The target is a plastocyanin-like domain-containing protein from Alphaproteobacteria.

Target sequence: MVAANAVDLSLETSLSAAKPLGLRDADITIPLRLGGDMNQYVWSLNGSTWPNPDVLMIKAGQRVVIDMTNHSMMSHPMHLHGHAFQVVAINGQTLNGAVRDTVLVPPMGGVRIAFDADNQGRWALHCHNLFHMMSGMMTEVRYAGVV

Starting minibinder sequence: QSFYDQLIDDLEDQDLDDSDLEEIYIFLKHQNFSKDKINELKELYKNGDHKPFYYLLQTFLLLHFAKKYPEELSDKSIDRIYKIAEKKYNKIN

Predicted complex (target, then binder):
């Protein structure tokens, strides 16, 4: 039933968010600078815009940390495909945060996320505000050896 | 699941509302949507009929996505986008 599935999806999301990653040092920490403004309406990641992004290369087996810093005056809900990540810092303060696939990065703020590279592929990482994504705020997380 | 199929899933499930309004018109202008299309959306919104407004907007976004990345989309992905757009457009009436 759709109503039962909606309740199950809400519960499933909550349970996923409640299970933290195991403690482990990052194998790689990748900076991701969110940029743009309402005037030019070009939204960038690390100074690049889709379809010419600064591709984030990782390797299977790594504990990956992505250190997102928002240099714009807009919130950006950042969405990663293929992985559940844990929020491990907000504005420089370490926390044992929720496990999710989307996190809001507030204006001029920072969010650090962590995940295990356990799902070989090419995965989108983008602002979940479609207007920002379609105006350049999209990159790829790519595993080494994936074509 | 292909890279672009990941994004098509997101586009299909996007739930736009009034919190997006300020950006909608700025975005459309910067994506070179015609004045006539933007005015059509503005008139539909002024009439207080926000569901058709958002369905038409979602249709525009889906078709714009398909045009923007045509060489990187498979024929199956393009067909999928057009089917989703048609479904959204048909809800306007």
């Amino acid at each position: 039933m759709v109503a039962a599935n909606a309740v199950d999806l809400s519960l499933e999301t909550s349970l996923s968010a409640a299970k933290p990653l195991g403690l482990r040092d990052a194998d790689i920490t990748i900076p991701l600078r969110l940029g743009g403004d309402m005037n030019q309406y070009v939204w960038s990641l690390n100074g690049s815009t889709w379809p010419n992004p600064d591709v984030l290369m990782i390797k299977a087996g790594q504990r990956v940390v992505i250190d997102m810093t928002n240099h714009s005056m807009m919130s950006h809900p950042m969405h990663l495909h293929g992985h559940a990540f844990q929020v491990v810092a907000i504005n420089g303060q370490t926390l044992n945060g929720a496990v999710r696939d989307t996190v809001l990065v507030p204006p001029m703020g920072g969010v650090r996320i962590a995940f295990d590279a356990d799902n070989q592929g090419r995965w989108a990482l983008h602002c979940h505000n479609l207007f920002h994504m379609m105006s350049g705020m999209m990159t790829e997380v790519r595993y080494a050896g994936v074509v | 699941q292909s890279f672009y199929d990941q994004l098509i899933d997101d586009l299909e499930d996007q739930d736009l509302d009034d919190s997006d309004l300020e950006e909608i018109y700025i975005f459309l202008k910067h994506q070179n949507f015609s004045k006539d299309k933007i005015n059509e959306l503005k008139e539909l919104y002024k009439n207080g009929d926000h569901k058709p407004f958002y369905y038409l907007l979602q249709t525009f976004l889906l078709l714009h996505f398909a045009k923007k990345y045509p060489e990187e989309l498979s024929d199956k992905s393009i067909d999928r986008i057009y089917k989703i757009a048609e479904k959204k457009y048909n809800k306007i009436n």

All structures and binding effects here are computed predictions, not measurements.

The first trial is Gln6Phe/Glu23Pro. Binder Gln6 hydrogen-bonds to the backbone of target Arg122 and Ala124, and Glu23 to target Tyr41, Asn129 and His132. Is this a gain, a loss or neutral for binding? A large predicted loss, with no reliable bound arrangement. Both swaps remove polar groups and proline may disrupt helix 2, so either could be responsible. The starting design remains the running best.

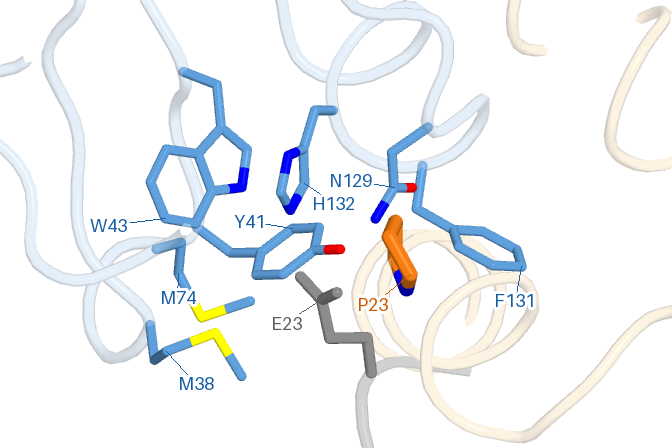
Glu23Pro, laid onto the earlier pose near target Tyr41, Asn129 and His132, with the old side chain gray, the new orange and target residues blue. These views use one predicted model apiece and draw its polar contacts as dashes; the discussion ignores those that don't recur across predictions.

Binder Phe60, in helix 4, has no steady target contact. Is Phe60Tyr likely to reinforce the interaction? Yes, the prediction improves, and this becomes the running best. Tyr60 makes no steady contact either. Binder His30 gains a hydrogen bond to the target's Gln40 backbone while Glu23 loses its bond to target Asn129, which does not clearly explain the gain.

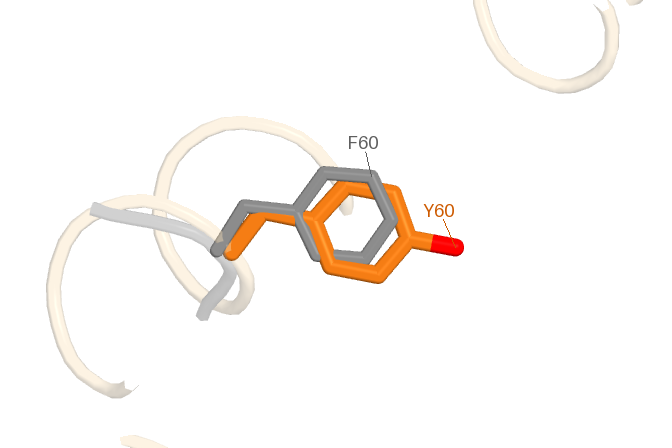
Phe60Tyr, with no target residue near enough to draw.

Binder Glu22, in helix 2, also lacks a steady partner. Does the Glu22Ile variant bind less well than the running best? No, it is predicted to bind about as well, probably because isoleucine also stays out of the interface. Like every tie here, it is not carried forward.

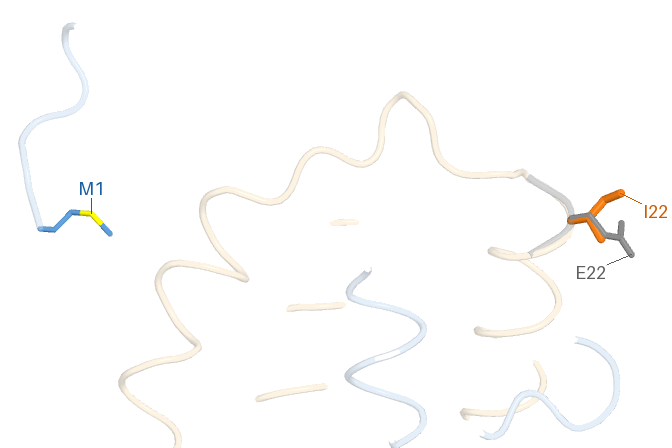
Glu22Ile, with target Met1.

Phe3Ser/Glu22Leu changes that position along with Phe3 in helix 1, which nestles among target Trp50, Arg122, Trp123, Ala124, Met138 and Glu140. How does this alter recognition? Predicted recognition worsens, and the pair is dropped. Ser3 touches Trp123 and hydrogen-bonds to the backbone of Arg122 and Ala124, while binder Gln6 loses its bonds there. Reduced hydrophobic contact is a plausible cause, though neither swap is tested alone.

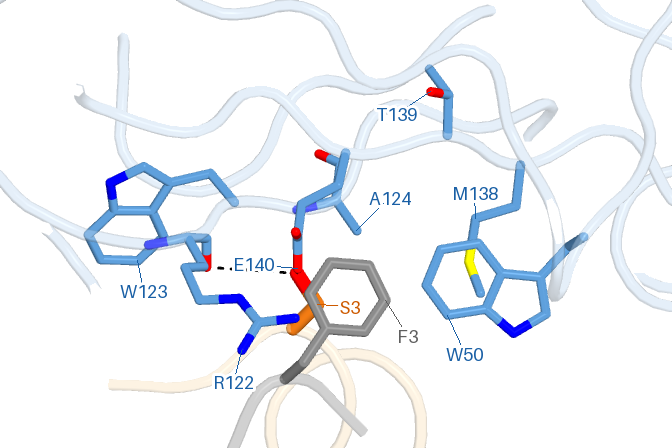
Phe3Ser, among target Trp50, Arg122, Trp123 and Ala124.

Binder Tyr4, in helix 1, rests against target Trp50 and hydrogen-bonds to it. What does Tyr4Leu do to affinity? It sharply lowers predicted affinity, so tyrosine stays. Leucine makes no steady contact, suggesting that the ring, its hydroxyl or both are needed to hold Trp50.

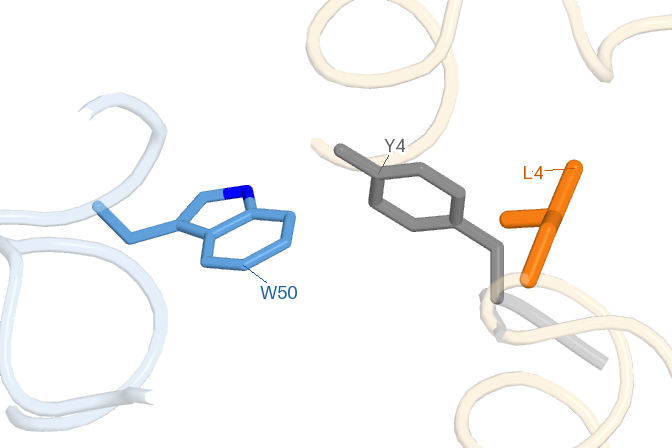
Tyr4Leu, beside target Trp50.

Binder Leu61, in helix 4, lies against target Leu130 and Phe131. Should Leu61Gly be considered a downgrade? Yes, a large one in the prediction, and it is rejected. Glycine only grazes target Met134. It probably leaves a gap at this hydrophobic surface and may also loosen the binder's helix.

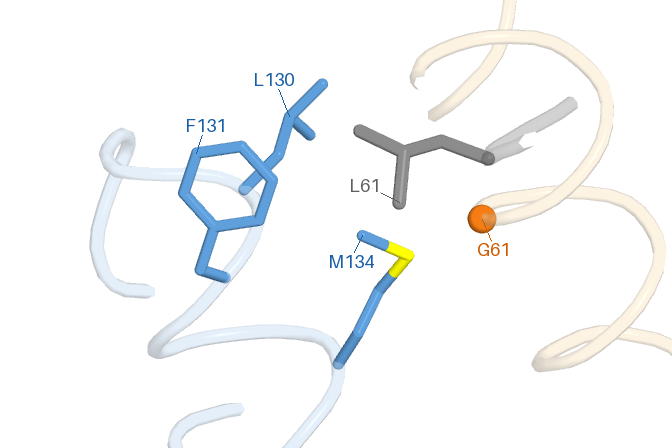
Leu61Gly, with target Leu130, Phe131 and Met134.

Gln6Asp/Glu22Ile pairs the noncontacting Glu22 with Gln6 in helix 1, which touches target His81, Trp123 and Ala124 and bonds to the target backbone. Is this a gain, a loss or neutral? Predicted binding is about unchanged. Asp6 loses those hydrogen bonds and only brushes His81 and Trp123. Since Glu22Ile alone is also neutral, the bonds appear dispensable.

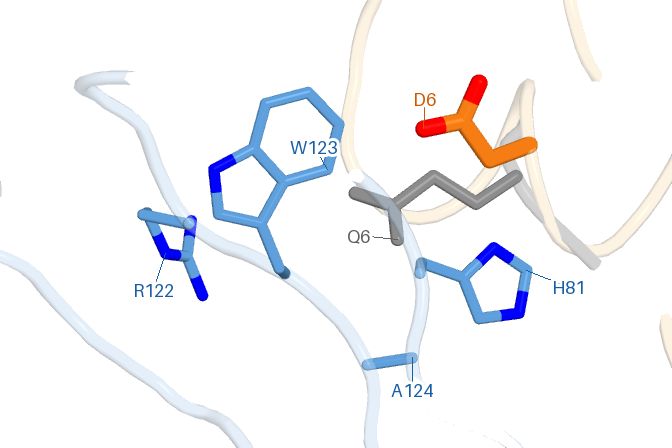
Gln6Asp, near target His81, Arg122, Trp123 and Ala124.

Binder Leu11, in helix 1, touches target Leu130, while the binder's loop residue Leu73 has no steady partner. Is Leu11Ile/Leu73Met likely to reinforce the interaction? No, it is predicted to stay much as it is. Ile11 keeps Leu130 and adds target Met133, and Met73 remains unengaged. Either hydrophobic side chain seems adequate at position 11.

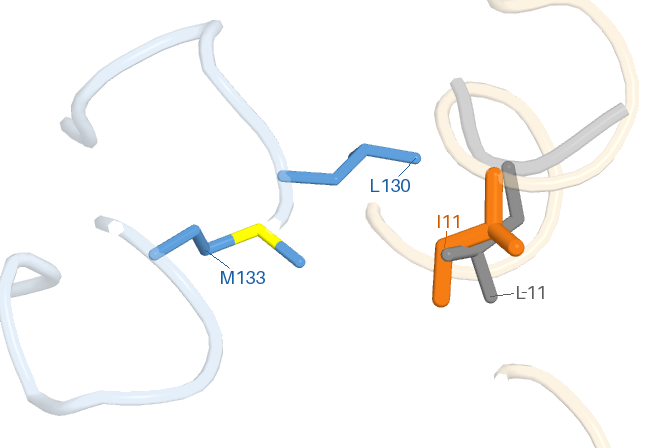
Leu11Ile, with target Leu130 and Met133.

Gln6Leu/Glu23Phe replaces the backbone-bonding Gln6 and also Glu23, which touches target Met38, Tyr41 and Met74 and hydrogen-bonds to Tyr41 and His132. Does this variant bind less well? Yes, far less well by prediction, and it is discarded. No dependable placement on the target emerges. The tolerance of Asp6 casts suspicion on losing Glu23's carboxylate, but leucine at position 6 could also hurt.

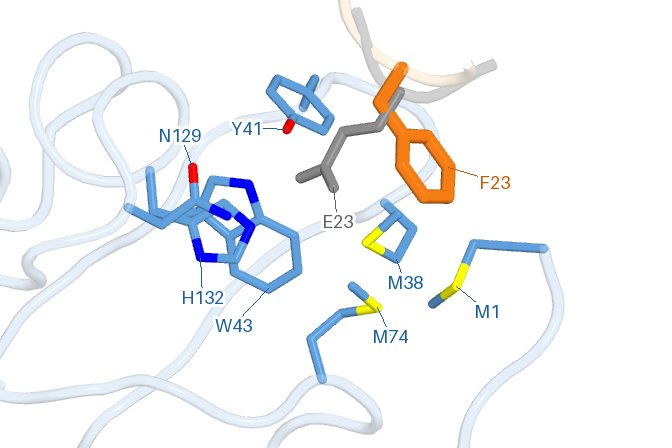
Glu23Phe, with target Met38, Tyr41, Met74 and His132.

Phe3Arg/Ile24Val changes the ring lodged between target Trp50 and Met138, plus a helix 2 residue touching target Phe131. How does recognition respond? It is predicted to worsen, so neither swap is kept. Val24 still reaches Phe131, whereas Arg3 loses the ring's contacts and brings a positive charge near target Arg122. That makes arginine the likelier cause, though it is not isolated.

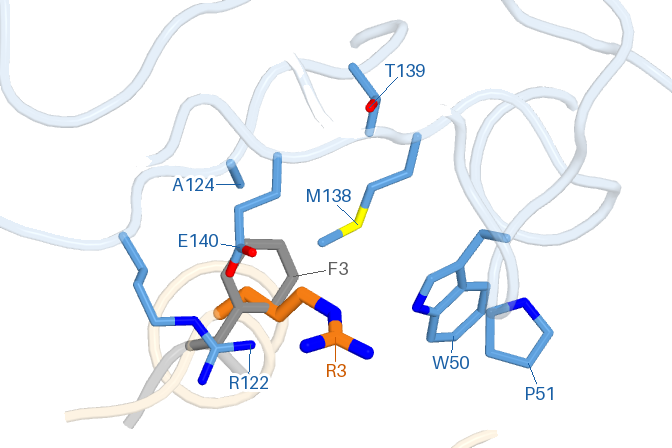
Phe3Arg, near target Trp50, Arg122, Met138 and Glu140.

Phe3Glu/Glu23Asp puts an acid in the same pocket and shortens the side chain bonded to target Tyr41 and His132. What happens to affinity? Computed affinity falls steeply, and the pair is dropped. Glu3 forms a salt bridge with target Arg122 and touches Met138, but lies near the negative Glu140. Asp23 keeps the hydrogen bonds and adds target Asn129, yet loses Met74. Either swap may contribute, and new polar contacts evidently do not guarantee a gain.

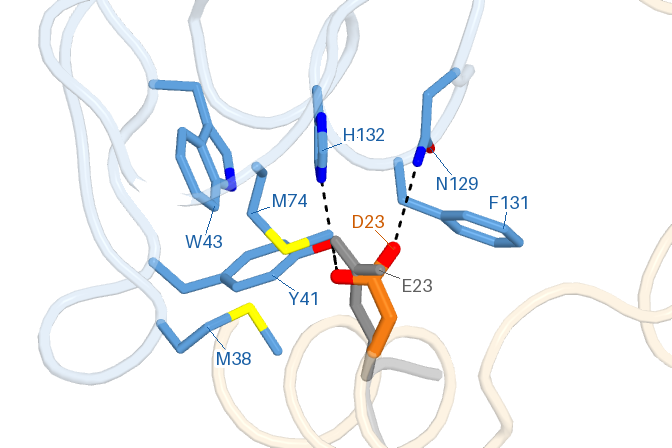
Glu23Asp, with target Met38, Tyr41, Asn129 and His132.

Phe3Val/Leu16Ile alters the pocket residue and binder Leu16, which meets target Phe131 from a loop. Should it count as a downgrade? No, it is a predicted upgrade, and both swaps join Phe60Tyr in the running best. Val3 keeps all of phenylalanine's partners, while Ile16 only skims target Leu130 and Phe131. Position 3 seems to need hydrophobicity rather than a ring, but the contacts do not reveal which swap brings the gain.

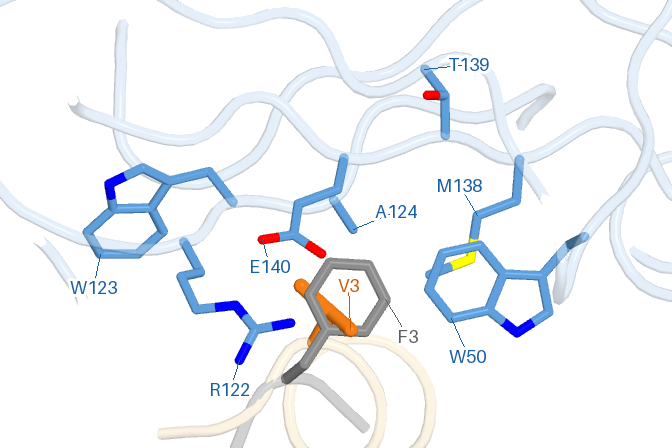
Phe3Val, among target Trp50, Trp123, Ala124 and Met138.

Binder Phe27, in helix 2, spans target Tyr41, Phe131 and Met134. Is Phe27Val a gain, a loss or neutral? A large predicted loss, so phenylalanine stays. Valine retains Tyr41 and Phe131, but both it and binder His64 lose Met134. Unlike position 3, this site appears to need the larger side chain's reach.

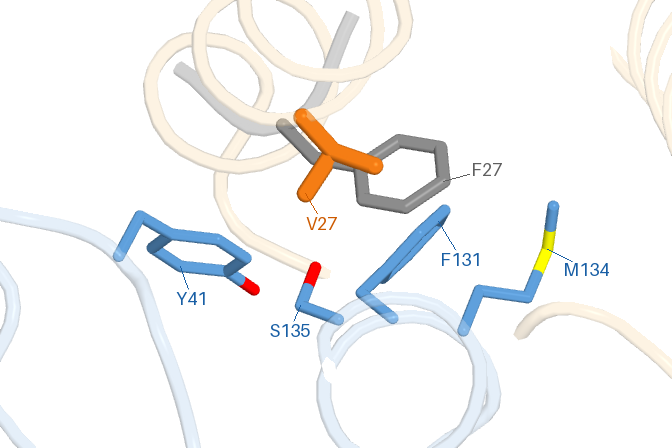
Phe27Val, with target Tyr41, Phe131 and Met134.

The binder's loop residue Gln14 touches target His128 and Leu130 and hydrogen-bonds to the His128 backbone. Would Gln14Tyr reinforce the interaction? No, the prediction hardly moves. Tyrosine leans on Leu130 and bonds to its backbone instead, apparently an even trade.

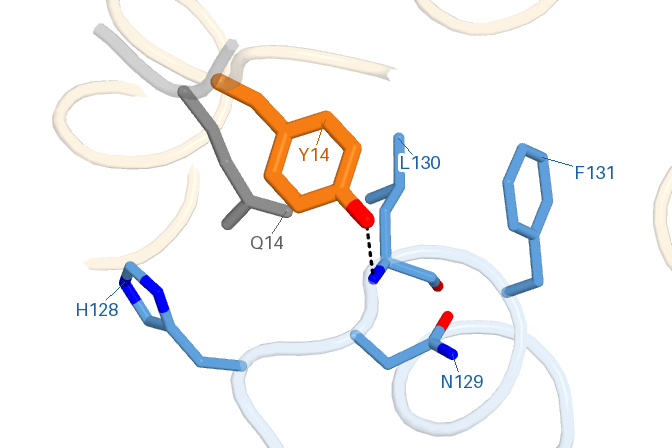
Gln14Tyr, near target His128 and Leu130.

Gln14His/Ile16Phe changes that glutamine and the isoleucine lightly touching target Leu130 and Phe131. Does it bind less well than the running best? No, modelled binding is about equal. His14 keeps only Leu130, Phe16 settles against both hydrophobic residues, and binder Glu23 regains its bond to target Asn129. The gains and losses may cancel.

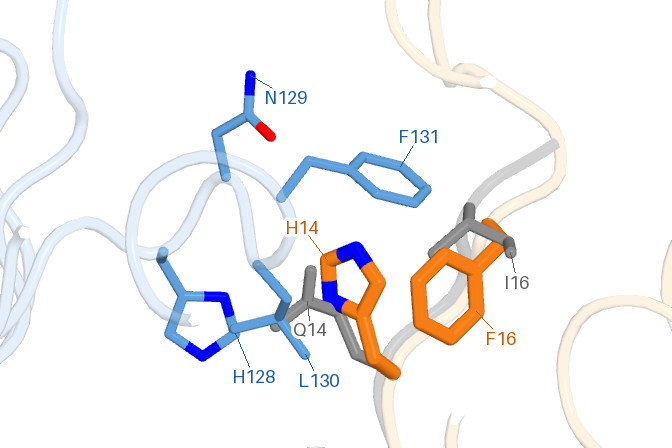
Gln14His/Ile16Phe, with target His128, Leu130 and Phe131.

Binder Tyr4 holds target Trp50, and Lys68, in binder helix 4, hydrogen-bonds to the target's Met134 backbone. How does Tyr4Ile/Lys68Ile alter recognition? Modelled recognition worsens, and the pair is rejected. Neither isoleucine makes steady contact, and binder Val3 loses target Trp50 and Trp123. This fits the result of Tyr4Leu, although losing lysine may matter too.

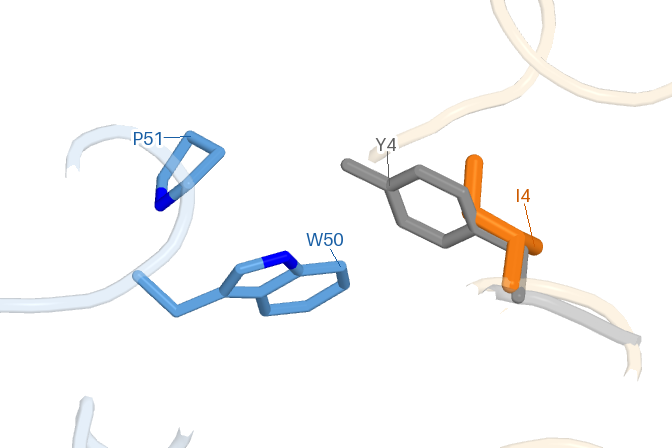
Tyr4Ile, near target Trp50 and Pro51.

In the binder's loop, Ile16 brushes target Leu130 and Phe131, while Asp17 has no steady partner. What does Ile16Phe/Asp17Glu do to affinity? Predicted affinity holds steady. Phe16 engages both residues more fully, and Glu17 stays free. Hydrogen bonds appear elsewhere, but binder His30, Leu61 and His64 lose contacts, perhaps offsetting any benefit.

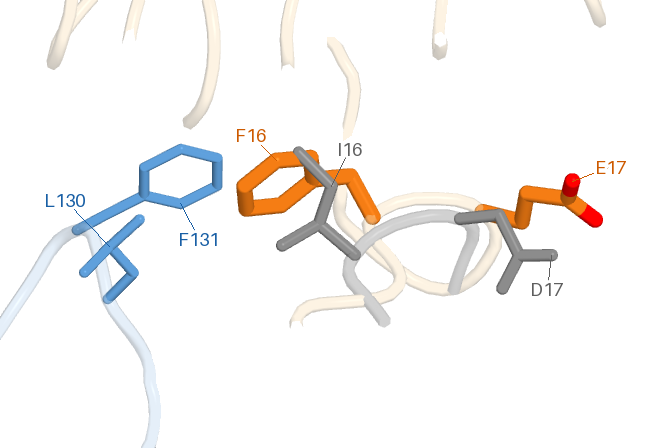
Ile16Phe/Asp17Glu, with target Leu130 and Phe131.

Binder His64, in helix 4, touches target Met134, while Ile78, in binder helix 5, has no steady contact. Is His64Asp/Ile78Leu a downgrade? No, it is essentially a lateral move in the prediction. Neither new residue engages the target. Binder Gln31 gains a bond to the Met134 backbone, so the histidine's contact may be minor or compensated.

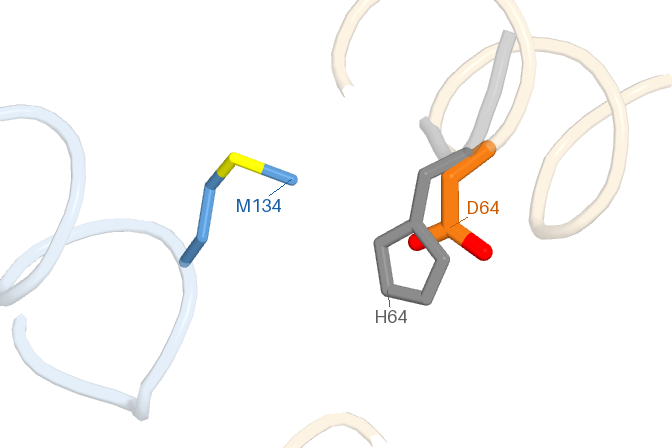
His64Asp, near target Met134.

The overall best design carries Phe3Val/Leu16Ile/Phe60Tyr. It is predicted to bind better than the start, with a confidently modelled interface.

Final sequence: QSVYDQLIDDLEDQDIDDSDLEEIYIFLKHQNFSKDKINELKELYKNGDHKPFYYLLQTYLLLHFAKKYPEELSDKSIDRIYKIAEKKYNKIN

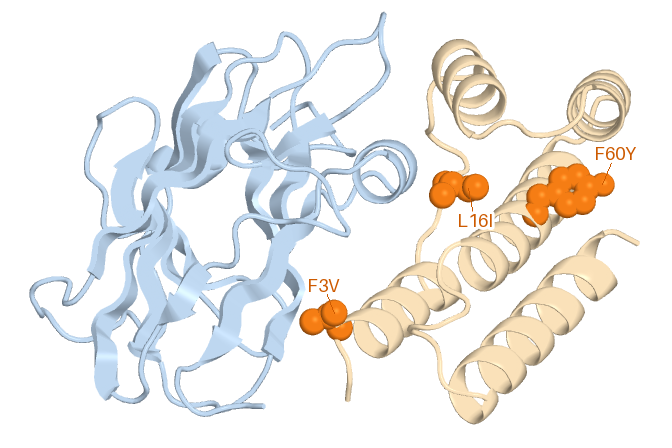
The final complex, with the target pale blue, the binder pale orange and the side chains of Phe3Val/Leu16Ile/Phe60Tyr as orange spheres.

The predictions favor a hydrophobic residue, valine or phenylalanine, at binder position 3, in the pocket lined by target Trp50, Trp123 and Met138, with tyrosine at position 4 to hold Trp50. They also favor substantial hydrophobic side chains, binder Phe27 and Leu61, against the target helix bearing Leu130, Phe131 and Met134. Glutamate looks safest at binder position 23, facing target Tyr41 and His132, although that evidence comes only from paired swaps. Tyrosine is preferred to phenylalanine at position 60 despite making no steady contact.

Binder positions 11, 14, 16, 22 and 64 appear more forgiving. The predictions argue against polar or charged residues at position 3, aliphatic replacements for Tyr4, and shrinking Phe27 or Leu61.